The target is a cyclodeaminase/cyclohydrolase family protein from Halomonadaceae: MNPVKSVWDMSLETFREVTRTRGTPGCGAVAAVTADLGLALVLKGLGLSQAKAEKKGDETAPHQALIERGEALLEALVEHAQEDVEAFEAYMAASKQVEEDTNRDLQAAVSRINRVPLAIAEVCNDALALSIKALPLTVDYLQSDIRAGGRLLHGGLSAVLLSVDANLSSIEDREEQTRLAKSRRGFQQEADRQLANLEARE

The starting binder is a nanobody of 118 residues: QVQLVESGGGLVRPGGSLRLSCAASGSTPNVIANGWYRQAPGKQRELVARIGQLGRAKYADSVKGRFTISRDNAKNAVYLQMNSLKPEDTAVYYCNAIGLSLDGGDYWGQGTQVTVSS

Predicted structure:
Amino acid sequence: MNPVKSVWDMSLETFREVTRTRGTPGCGAVAAVTADLGLALVLKGLGLSQAKAEKKGDETAPHQALIERGEALLEALVEHAQEDVEAFEAYMAASKQVEEDTNRDLQAAVSRINRVPLAIAEVCNDALALSIKALPLTVDYLQSDIRAGGRLLHGGLSAVLLSVDANLSSIEDREEQTRLAKSRRGFQQEADRQLANLEARE
Amino acid sequence: QVQLVESGGGLVRPGGSLRLSCAASGSTPNVIANGWYRQAPGKQRELVARIGQLGRAKYADSVKGRFTISRDNAKNAVYLQMNSLKPEDTAVYYCNAIGLSLDGGDYWGQGTQVTVSS
Repeated sequence: MNPVKSVWDMSLETFREVTRTRGTPGCGAVAAVTADLGLALVLKGLGLSQAKAEKKGDETAPHQALIERGEALLEALVEHAQEDVEAFEAYMAASKQVEEDTNRDLQAAVSRINRVPLAIAEVCNDALALSIKALPLTVDYLQSDIRAGGRLLHGGLSAVLLSVDANLSSIEDREEQTRLAKSRRGFQQEADRQLANLEARE
Repeated sequence: QVQLVESGGGLVRPGGSLRLSCAASGSTPNVIANGWYRQAPGKQRELVARIGQLGRAKYADSVKGRFTISRDNAKNAVYLQMNSLKPEDTAVYYCNAIGLSLDGGDYWGQGTQVTVSS
């Protein structure tokens, strides 16, 4: 058996196969990886456009500001993809303990498995906002990468929020359940609004 | 509001070491990463190092192996250990906190001067 590795140490072929056959990586990890690659396309468009502007002697401070933020978001999605796997493994470990009382470590594990997907969704929405700002700074032939990246970010957000939905029934605290359901609807609505904005510039 | 205050800058000879500290105070927003940037006279600000909430660090190529970023969550502080300093490391060093939010923005300190000179 191979040592435990980060999802980012796998080949794409291995990641695809374990996703198909194992309980983890699951929806959240796959969504985060998908969103991360979408954001990479956005940053490609910005970075190449910045280089062109710099060679012409044009102002590049707007490109640089977006690239710096985008790189932080990119790394956040790297961390969240791995955290989603680890949260699931902790949940599975906690759920194997023979306990009739739900007050043990299980409720902490349930909270963790919902927190990570919401963090992924929040990063995706920030990255969507960034993509909208990136479009006018991006040379024409790379604007399709910005738009494709935005669609992947929206898709990743939409997918990861389904894992929140799937986990809502495990939450015993009804106020918390209601708050999470409201939060996930809000994230989806904002993502839909931002994608529509991005597409309106086509 | 979050206030970031750098300390630990100064004058050092080539080959020497400095440890920069960044203390955060006030209400902390949802922060995804902390970083150190530097700006030499006449140059653009550049990333030196960044650390995520789960401890993943990235470094500029020019400082890999010489600089280490770390965070102490209990003290709400971020550090940059700078070893094997070179004259080209001379710059004003800024710490930042990179926030998530619809209102989001980066929070920056006022900067601390690092001078590497014989």

Residues are numbered sequentially along each chain, not by an antibody scheme. The site is helical and largely acidic. The nanobody's CDR2 loop faces target Glu71, Glu75, Glu79 and Glu83, while CDR3 reaches Glu122, Asp126 and the positively charged Arg69. Between them, CDR1 meets a nonpolar patch of Ala72, Leu73 and Ala76.

Every structure and outcome here is a computed prediction, not an experimental finding. Mutations are always in the binder, and each mutant is compared with the parent, the best design so far.

## Position 100

We begin with Leu100 to Arg. This CDR3 leucine rests against target Glu122, Val123 and Asp126.

The mutant is predicted to bind more tightly and becomes the parent. Arg100 forms salt bridges with Glu122 and Asp126 and a backbone hydrogen bond to Arg69. Some neighboring contacts go, including binder Asp106's salt bridge to Arg69, but pairing a positive charge with the acids probably outweighs them.

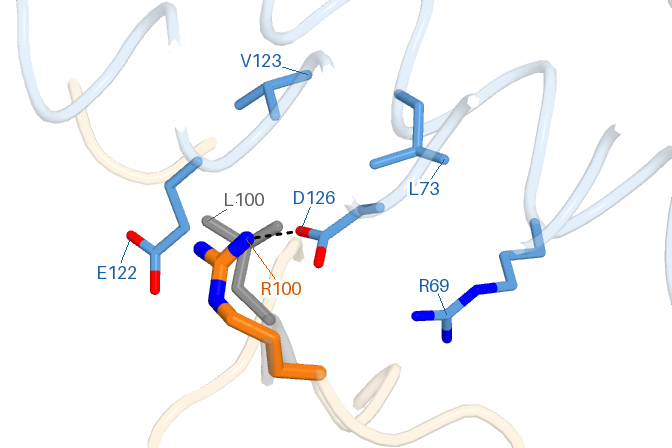
Leu100 to Arg near target Glu122, Val123 and Asp126, with the old side chain gray, the new one orange and target residues blue. Only one of the repeated predictions is pictured each time, with dashes for its possible hydrogen bonds; some don't hold up in repeat predictions, and the text doesn't count them.

## Positions 32 and 98

Next come Ile32 to Val and Ile98 to Gly. Ile32, in CDR1, lies against target Ala72 and Leu73, while Ile98, in CDR3, only grazes Arg69 and Ala72.

This mutant ranks far lower, so the parent stays. It cannot be placed reliably on the target. Both mutations remove nonpolar bulk, which may leave the middle of the site underfilled.

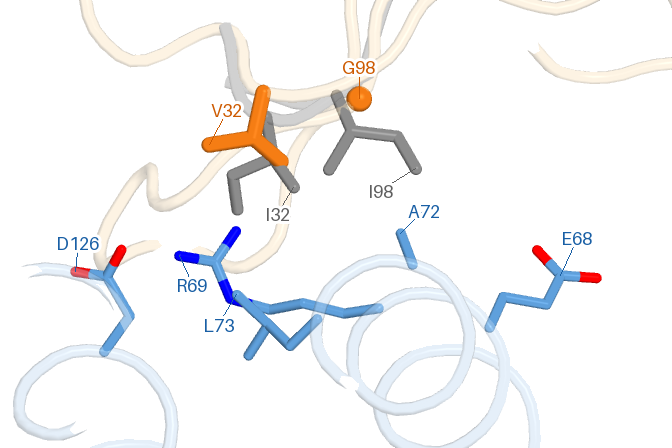
Ile32 to Val and Ile98 to Gly, overlaid on the parent's pose near target Arg69, Ala72 and Leu73.

## Positions 33 and 52

Now take Ala33 to Gly in CDR1 and Gly52 to Pro in CDR2. The old residues just brush target Ala72 and Glu79, respectively.

The pair underperforms badly in silico and is dropped. No dependable binding geometry emerges. Glycine loosens a backbone and proline restricts it, so either could distort its loop.

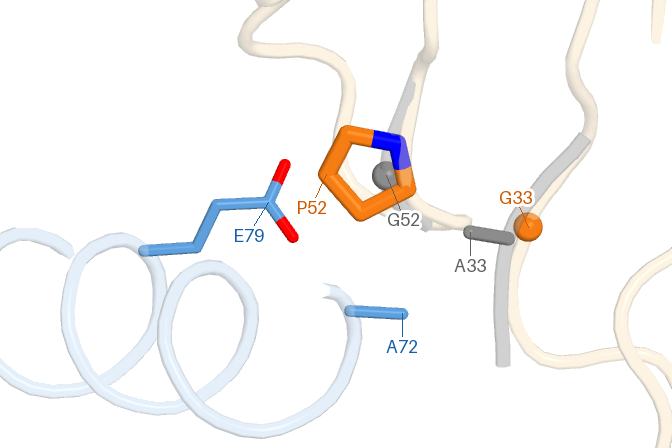
Gly52 to Pro and Ala33 to Gly, overlaid on the parent's pose beside target Ala72 and Glu79.

## Positions 54 and 102

Here we have Leu54 to Pro and Leu102 to Met. Leu54, in CDR2, touches target Glu79, His80 and Glu83, and its backbone hydrogen-bonds to Glu79. Leu102, in CDR3, touches Arg69, Ala129 and Lys133.

Predicted binding is weaker, and we keep the parent. Met102 trades Ala129 for Leu130. Pro54 still touches Glu79, but binder positions 53, 54 and 55 all lose their backbone bonds to it. Proline has no amide hydrogen to donate, making it the likelier cause.

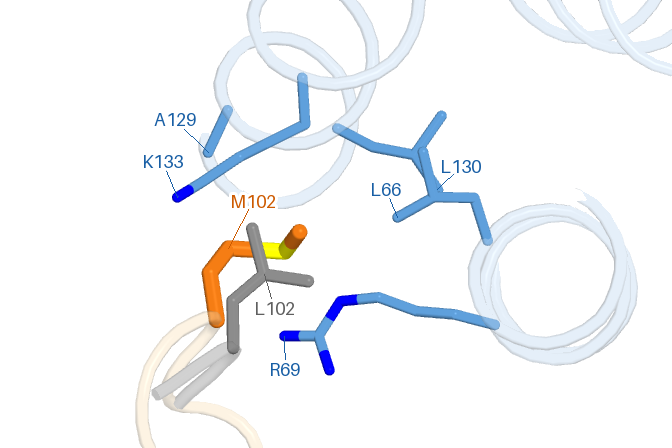
Leu102 to Met among target Arg69, Ala129, Leu130 and Lys133.

## Positions 50 and 100

This mutant combines Arg50 to Tyr with Arg100 to Asn. Arg50, in CDR2, sits against target Ala72, and Arg100 bridges Glu122 and Asp126.

It ranks much lower and is set aside. Its position on the target is uncertain, but losing positive charge on this acidic surface is a plausible explanation.

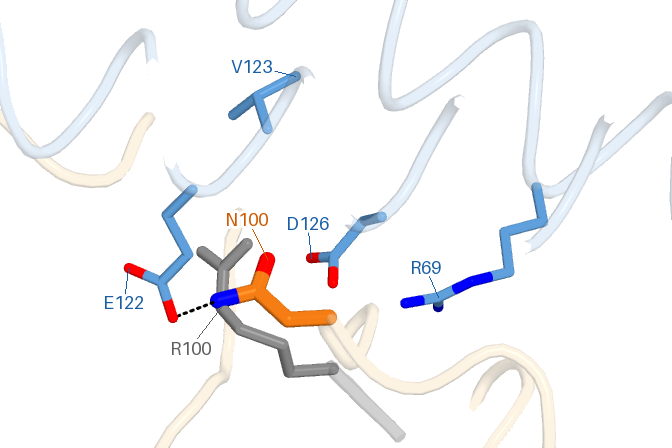
Arg100 to Asn near target Arg69, Glu122 and Asp126.

## Positions 50 and 54

Consider Arg50 to His with Leu54 to Tyr. Arg50 contacts target Ala72, and Leu54 lies along Glu79, His80 and Glu83.

The combination is expected to hurt considerably, leaving the parent in place. Both new residues keep the old partners, and the contacts gained and lost elsewhere do not explain so large a drop. Histidine is mostly neutral, so lost charge may contribute.

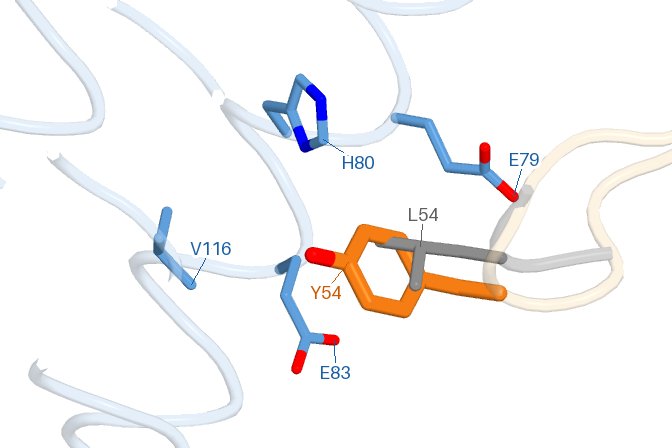
Leu54 to Tyr beside target Glu79, His80 and Glu83.

## Positions 53 and 55

In CDR2 we now make Gln53 to Ser and Gly55 to Asn. Both old residues hydrogen-bond to target Glu79 through their backbones.

The mutant outperforms the parent in silico and replaces it. Both backbone bonds persist. Binder framework residues Tyr37 and Arg45 now reach target Glu68, the arginine through a salt bridge, although binder Arg56 loses its bridge to Glu75. The nanobody may sit a little differently, but the Glu68 contacts also appear in the previous mutant, so they cannot be the whole explanation.

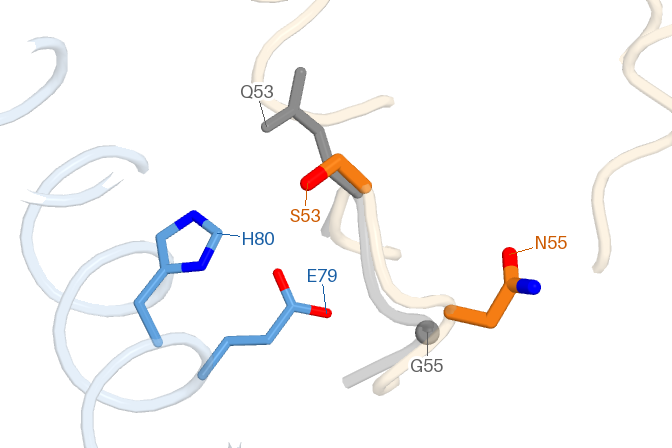
Gln53 to Ser and Gly55 to Asn near target Glu79 and His80.

## Positions 55 and 98

Next are Asn55 to Gly, a reversion, and Ile98 to Phe. The backbone of Asn55 bonds to target Glu79, and Ile98 touches Ala72.

This mutant ranks higher, and both mutations carry forward. Gly55 keeps the backbone bond, Phe98 spreads across Glu68, Arg69 and Ala72, and binder Ile32 gains contact with Asp126. The ring probably fills the space better, though its effect is not isolated.

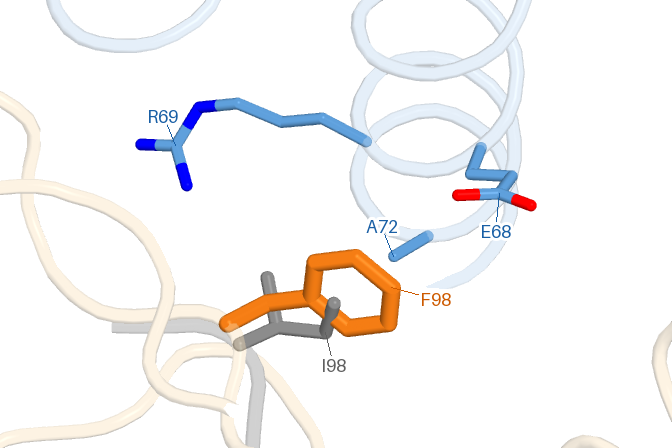
Ile98 to Phe against target Glu68, Arg69 and Ala72.

## Positions 50 and 55

We turn to Arg50 to His with Gly55 to Tyr. Arg50 now lies against target Glu71 and Ala72, and Gly55 has its backbone bond to Glu79.

Much weaker binding is predicted, so neither is kept. The mutant finds no convincing placement. Lost charge at 50 could be responsible, as could a large ring crowding the turn at 55.

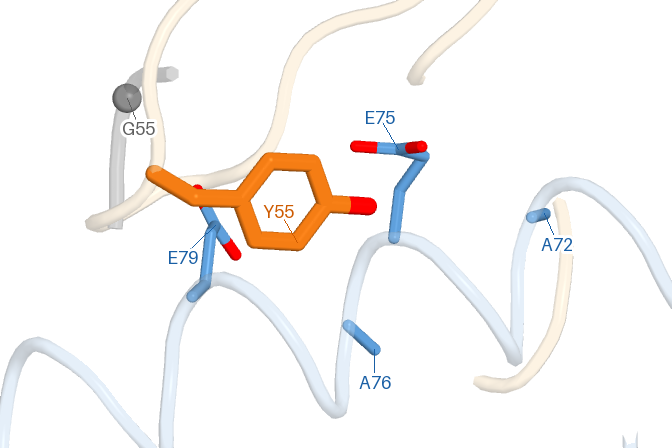
Gly55 to Tyr, overlaid on the parent's pose near target Glu75, Ala76 and Glu79.

## Position 56

Arg56 to Lys is made on its own. This CDR2 arginine leans on target Glu79 and bonds to it through the backbone.

The ranking is essentially unchanged, and the parent stays. Lysine reproduces both interactions, suggesting that either long, positive side chain will serve.

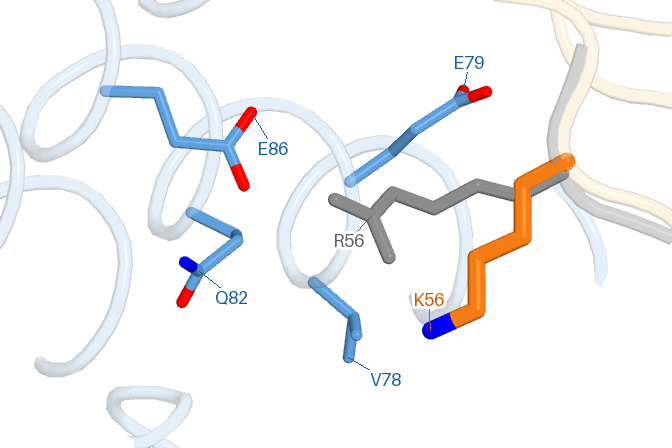
Arg56 to Lys near target Val78, Glu79 and Gln82.

## Positions 30 and 52

Now come Asn30 to His in CDR1 and Gly52 to Lys. The old residues make only glancing contact with target Glu122 and Glu79, respectively.

In silico, the mutant underperforms by a wide margin and is discarded. There is no trustworthy complex to inspect. Lysine's charge should suit this surface, so there may simply be too little room at 52, though His30 could also be at fault.

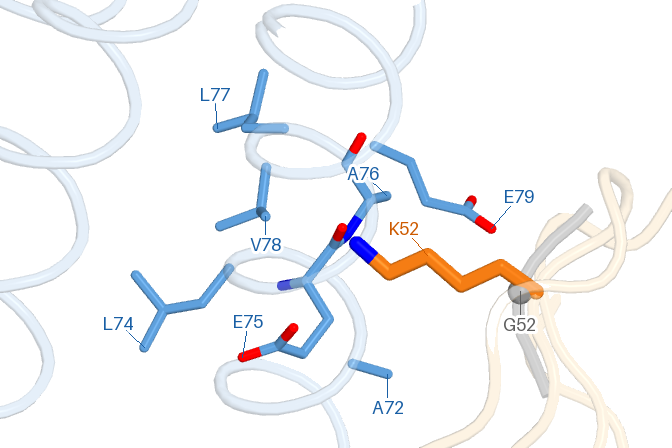
Gly52 to Lys, overlaid on the parent's pose near target Glu75, Ala76 and Glu79.

## Positions 98 and 106

In CDR3, we pair Phe98 to Trp with Asp106 to Asn. Phe98 covers target Glu68, Arg69 and Ala72, and in this parent Asp106 forms a salt bridge with Arg69.

These mutations are expected to hurt a great deal and are not retained. Trp98 keeps the same partners, but Asn106 makes no stable contact. The nanobody shifts, losing the Tyr37 and Arg45 contacts with target Glu68, while binder Arg50 gains a bridge to Glu79. Either the larger ring or the missing charge could drive that movement.

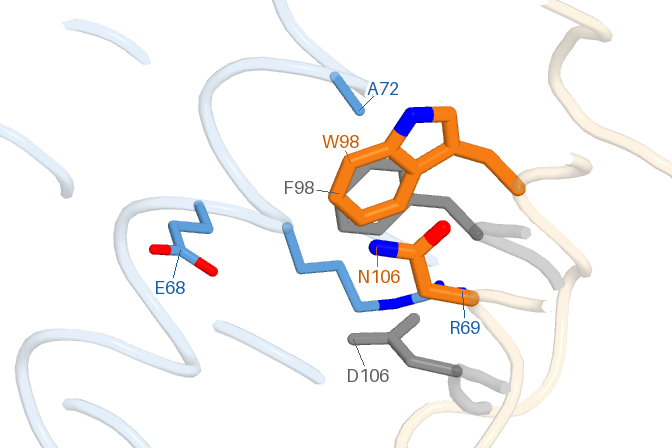
Phe98 to Trp and Asp106 to Asn near target Glu68, Arg69 and Ala72.

## Positions 55 and 58

Here the mutations are Gly55 to Asn and Lys58 to Arg, both in CDR2. Gly55 bonds to target Glu79, and Lys58 forms a salt bridge with Glu75.

The mutant ranks about level with the parent, which we keep. Arg58 preserves the bridge, while Asn55 only skims Glu79. Unless the effects cancel, both substitutions appear tolerated.

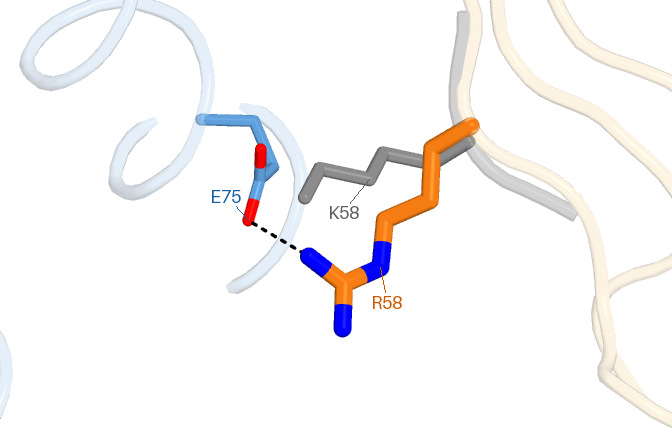
Lys58 to Arg beside target Glu75.

## Positions 55 and 106

Take Gly55 to Leu together with Asp106 to Tyr. The old residues supply a backbone bond to target Glu79 and a salt bridge to Arg69, respectively.

This mutant is predicted to bind far more weakly, so the parent stands. Its placement is unresolved. Tyrosine cannot replace the negative charge, and leucine may fit poorly in a turn that accepts glycine and asparagine, both comfortable with unusual backbone angles.

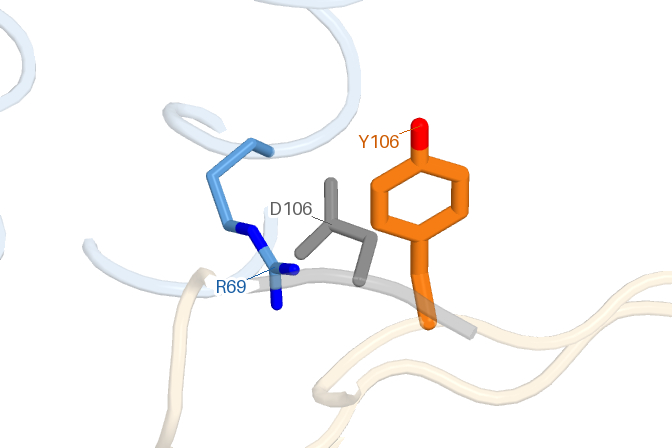
Asp106 to Tyr beside target Arg69.

## Positions 50 and 56

Now we make Arg50 to Met and Arg56 to Glu. Arg50 touches target Glu71 and Ala72, and Arg56 touches Glu79.

The ranking falls steeply, and the pair is rejected. The nanobody has no well-defined position on the target. With both positive charges gone and an acid added, repulsion from the target's glutamates is a likely reason.

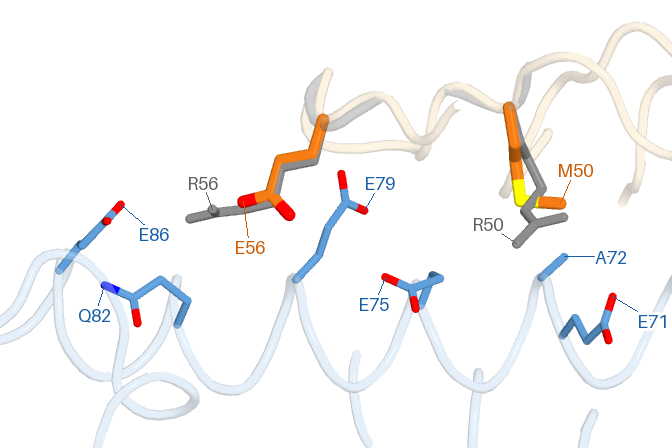
Arg56 to Glu and Arg50 to Met, overlaid on the parent's pose near target Glu71, Glu75 and Glu79.

## Positions 52 and 58

This mutant carries Gly52 to His and Lys58 to Arg. Gly52 scarcely reaches target Glu79, and Lys58 bridges to Glu75.

It underperforms in silico, and the parent remains. His52 presses against Glu75, Ala76 and Glu79, and Arg58 moves its bridge to Glu79. Despite new contacts elsewhere, binder Ser53 and Leu54 lose their backbone bonds to Glu79. Since Arg58 seems tolerated in another mutant, the histidine is probably wedging the loop away.

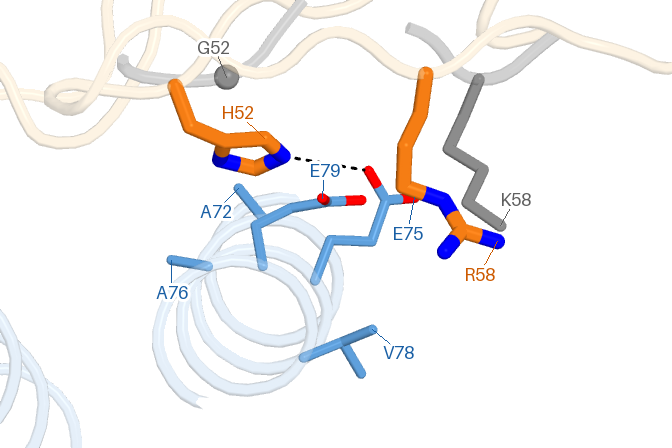
Gly52 to His and Lys58 to Arg near target Glu75, Ala76 and Glu79.

## What the target favors

The best design overall carries Gln53 to Ser, Ile98 to Phe and Leu100 to Arg: QVQLVESGGGLVRPGGSLRLSCAASGSTPNVIANGWYRQAPGKQRELVARIGSLGRAKYADSVKGRFTISRDNAKNAVYLQMNSLKPEDTAVYYCNAFGRSLDGGDYWGQGTQVTVSS

It ranks far higher than the starting nanobody, and its interface is predicted with confidence.

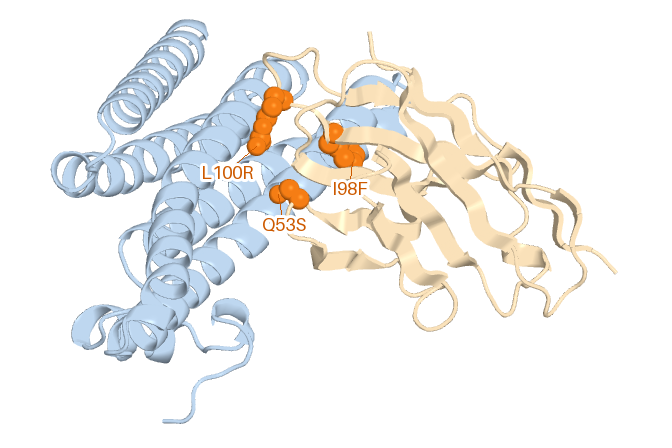
The whole final complex, with the target pale blue, the binder pale orange and side chains that differ from the start as orange spheres.

The predictions favor matching this site's charges. The clearest case is binder Arg100 against target Glu122 and Asp126, the one gain traced to a single mutation. Lysine or arginine serves at binder 56, beside Glu79, and apparently at 58, facing Glu75. Arg50 and Asp106, the partner of target Arg69, look worth keeping, although each is only ever replaced alongside another mutation.

They also favor a CDR2 turn whose backbone, from 53 to 56, can hydrogen-bond to target Glu79. That points to glycine at 52, serine at 53, leucine at 54, and glycine or asparagine at 55. In the middle of the site, binder Ile32 and Phe98 supply nonpolar bulk against target Leu73 and Ala72, while the framework's Tyr37, Arg45 and Trp108 meet Glu68.

What the predictions disfavor, on the evidence of paired mutations, is proline in that turn, added size at 52, bulky hydrophobic groups at 55, a hollowed-out center, and any loss of positive charge facing the target's acids.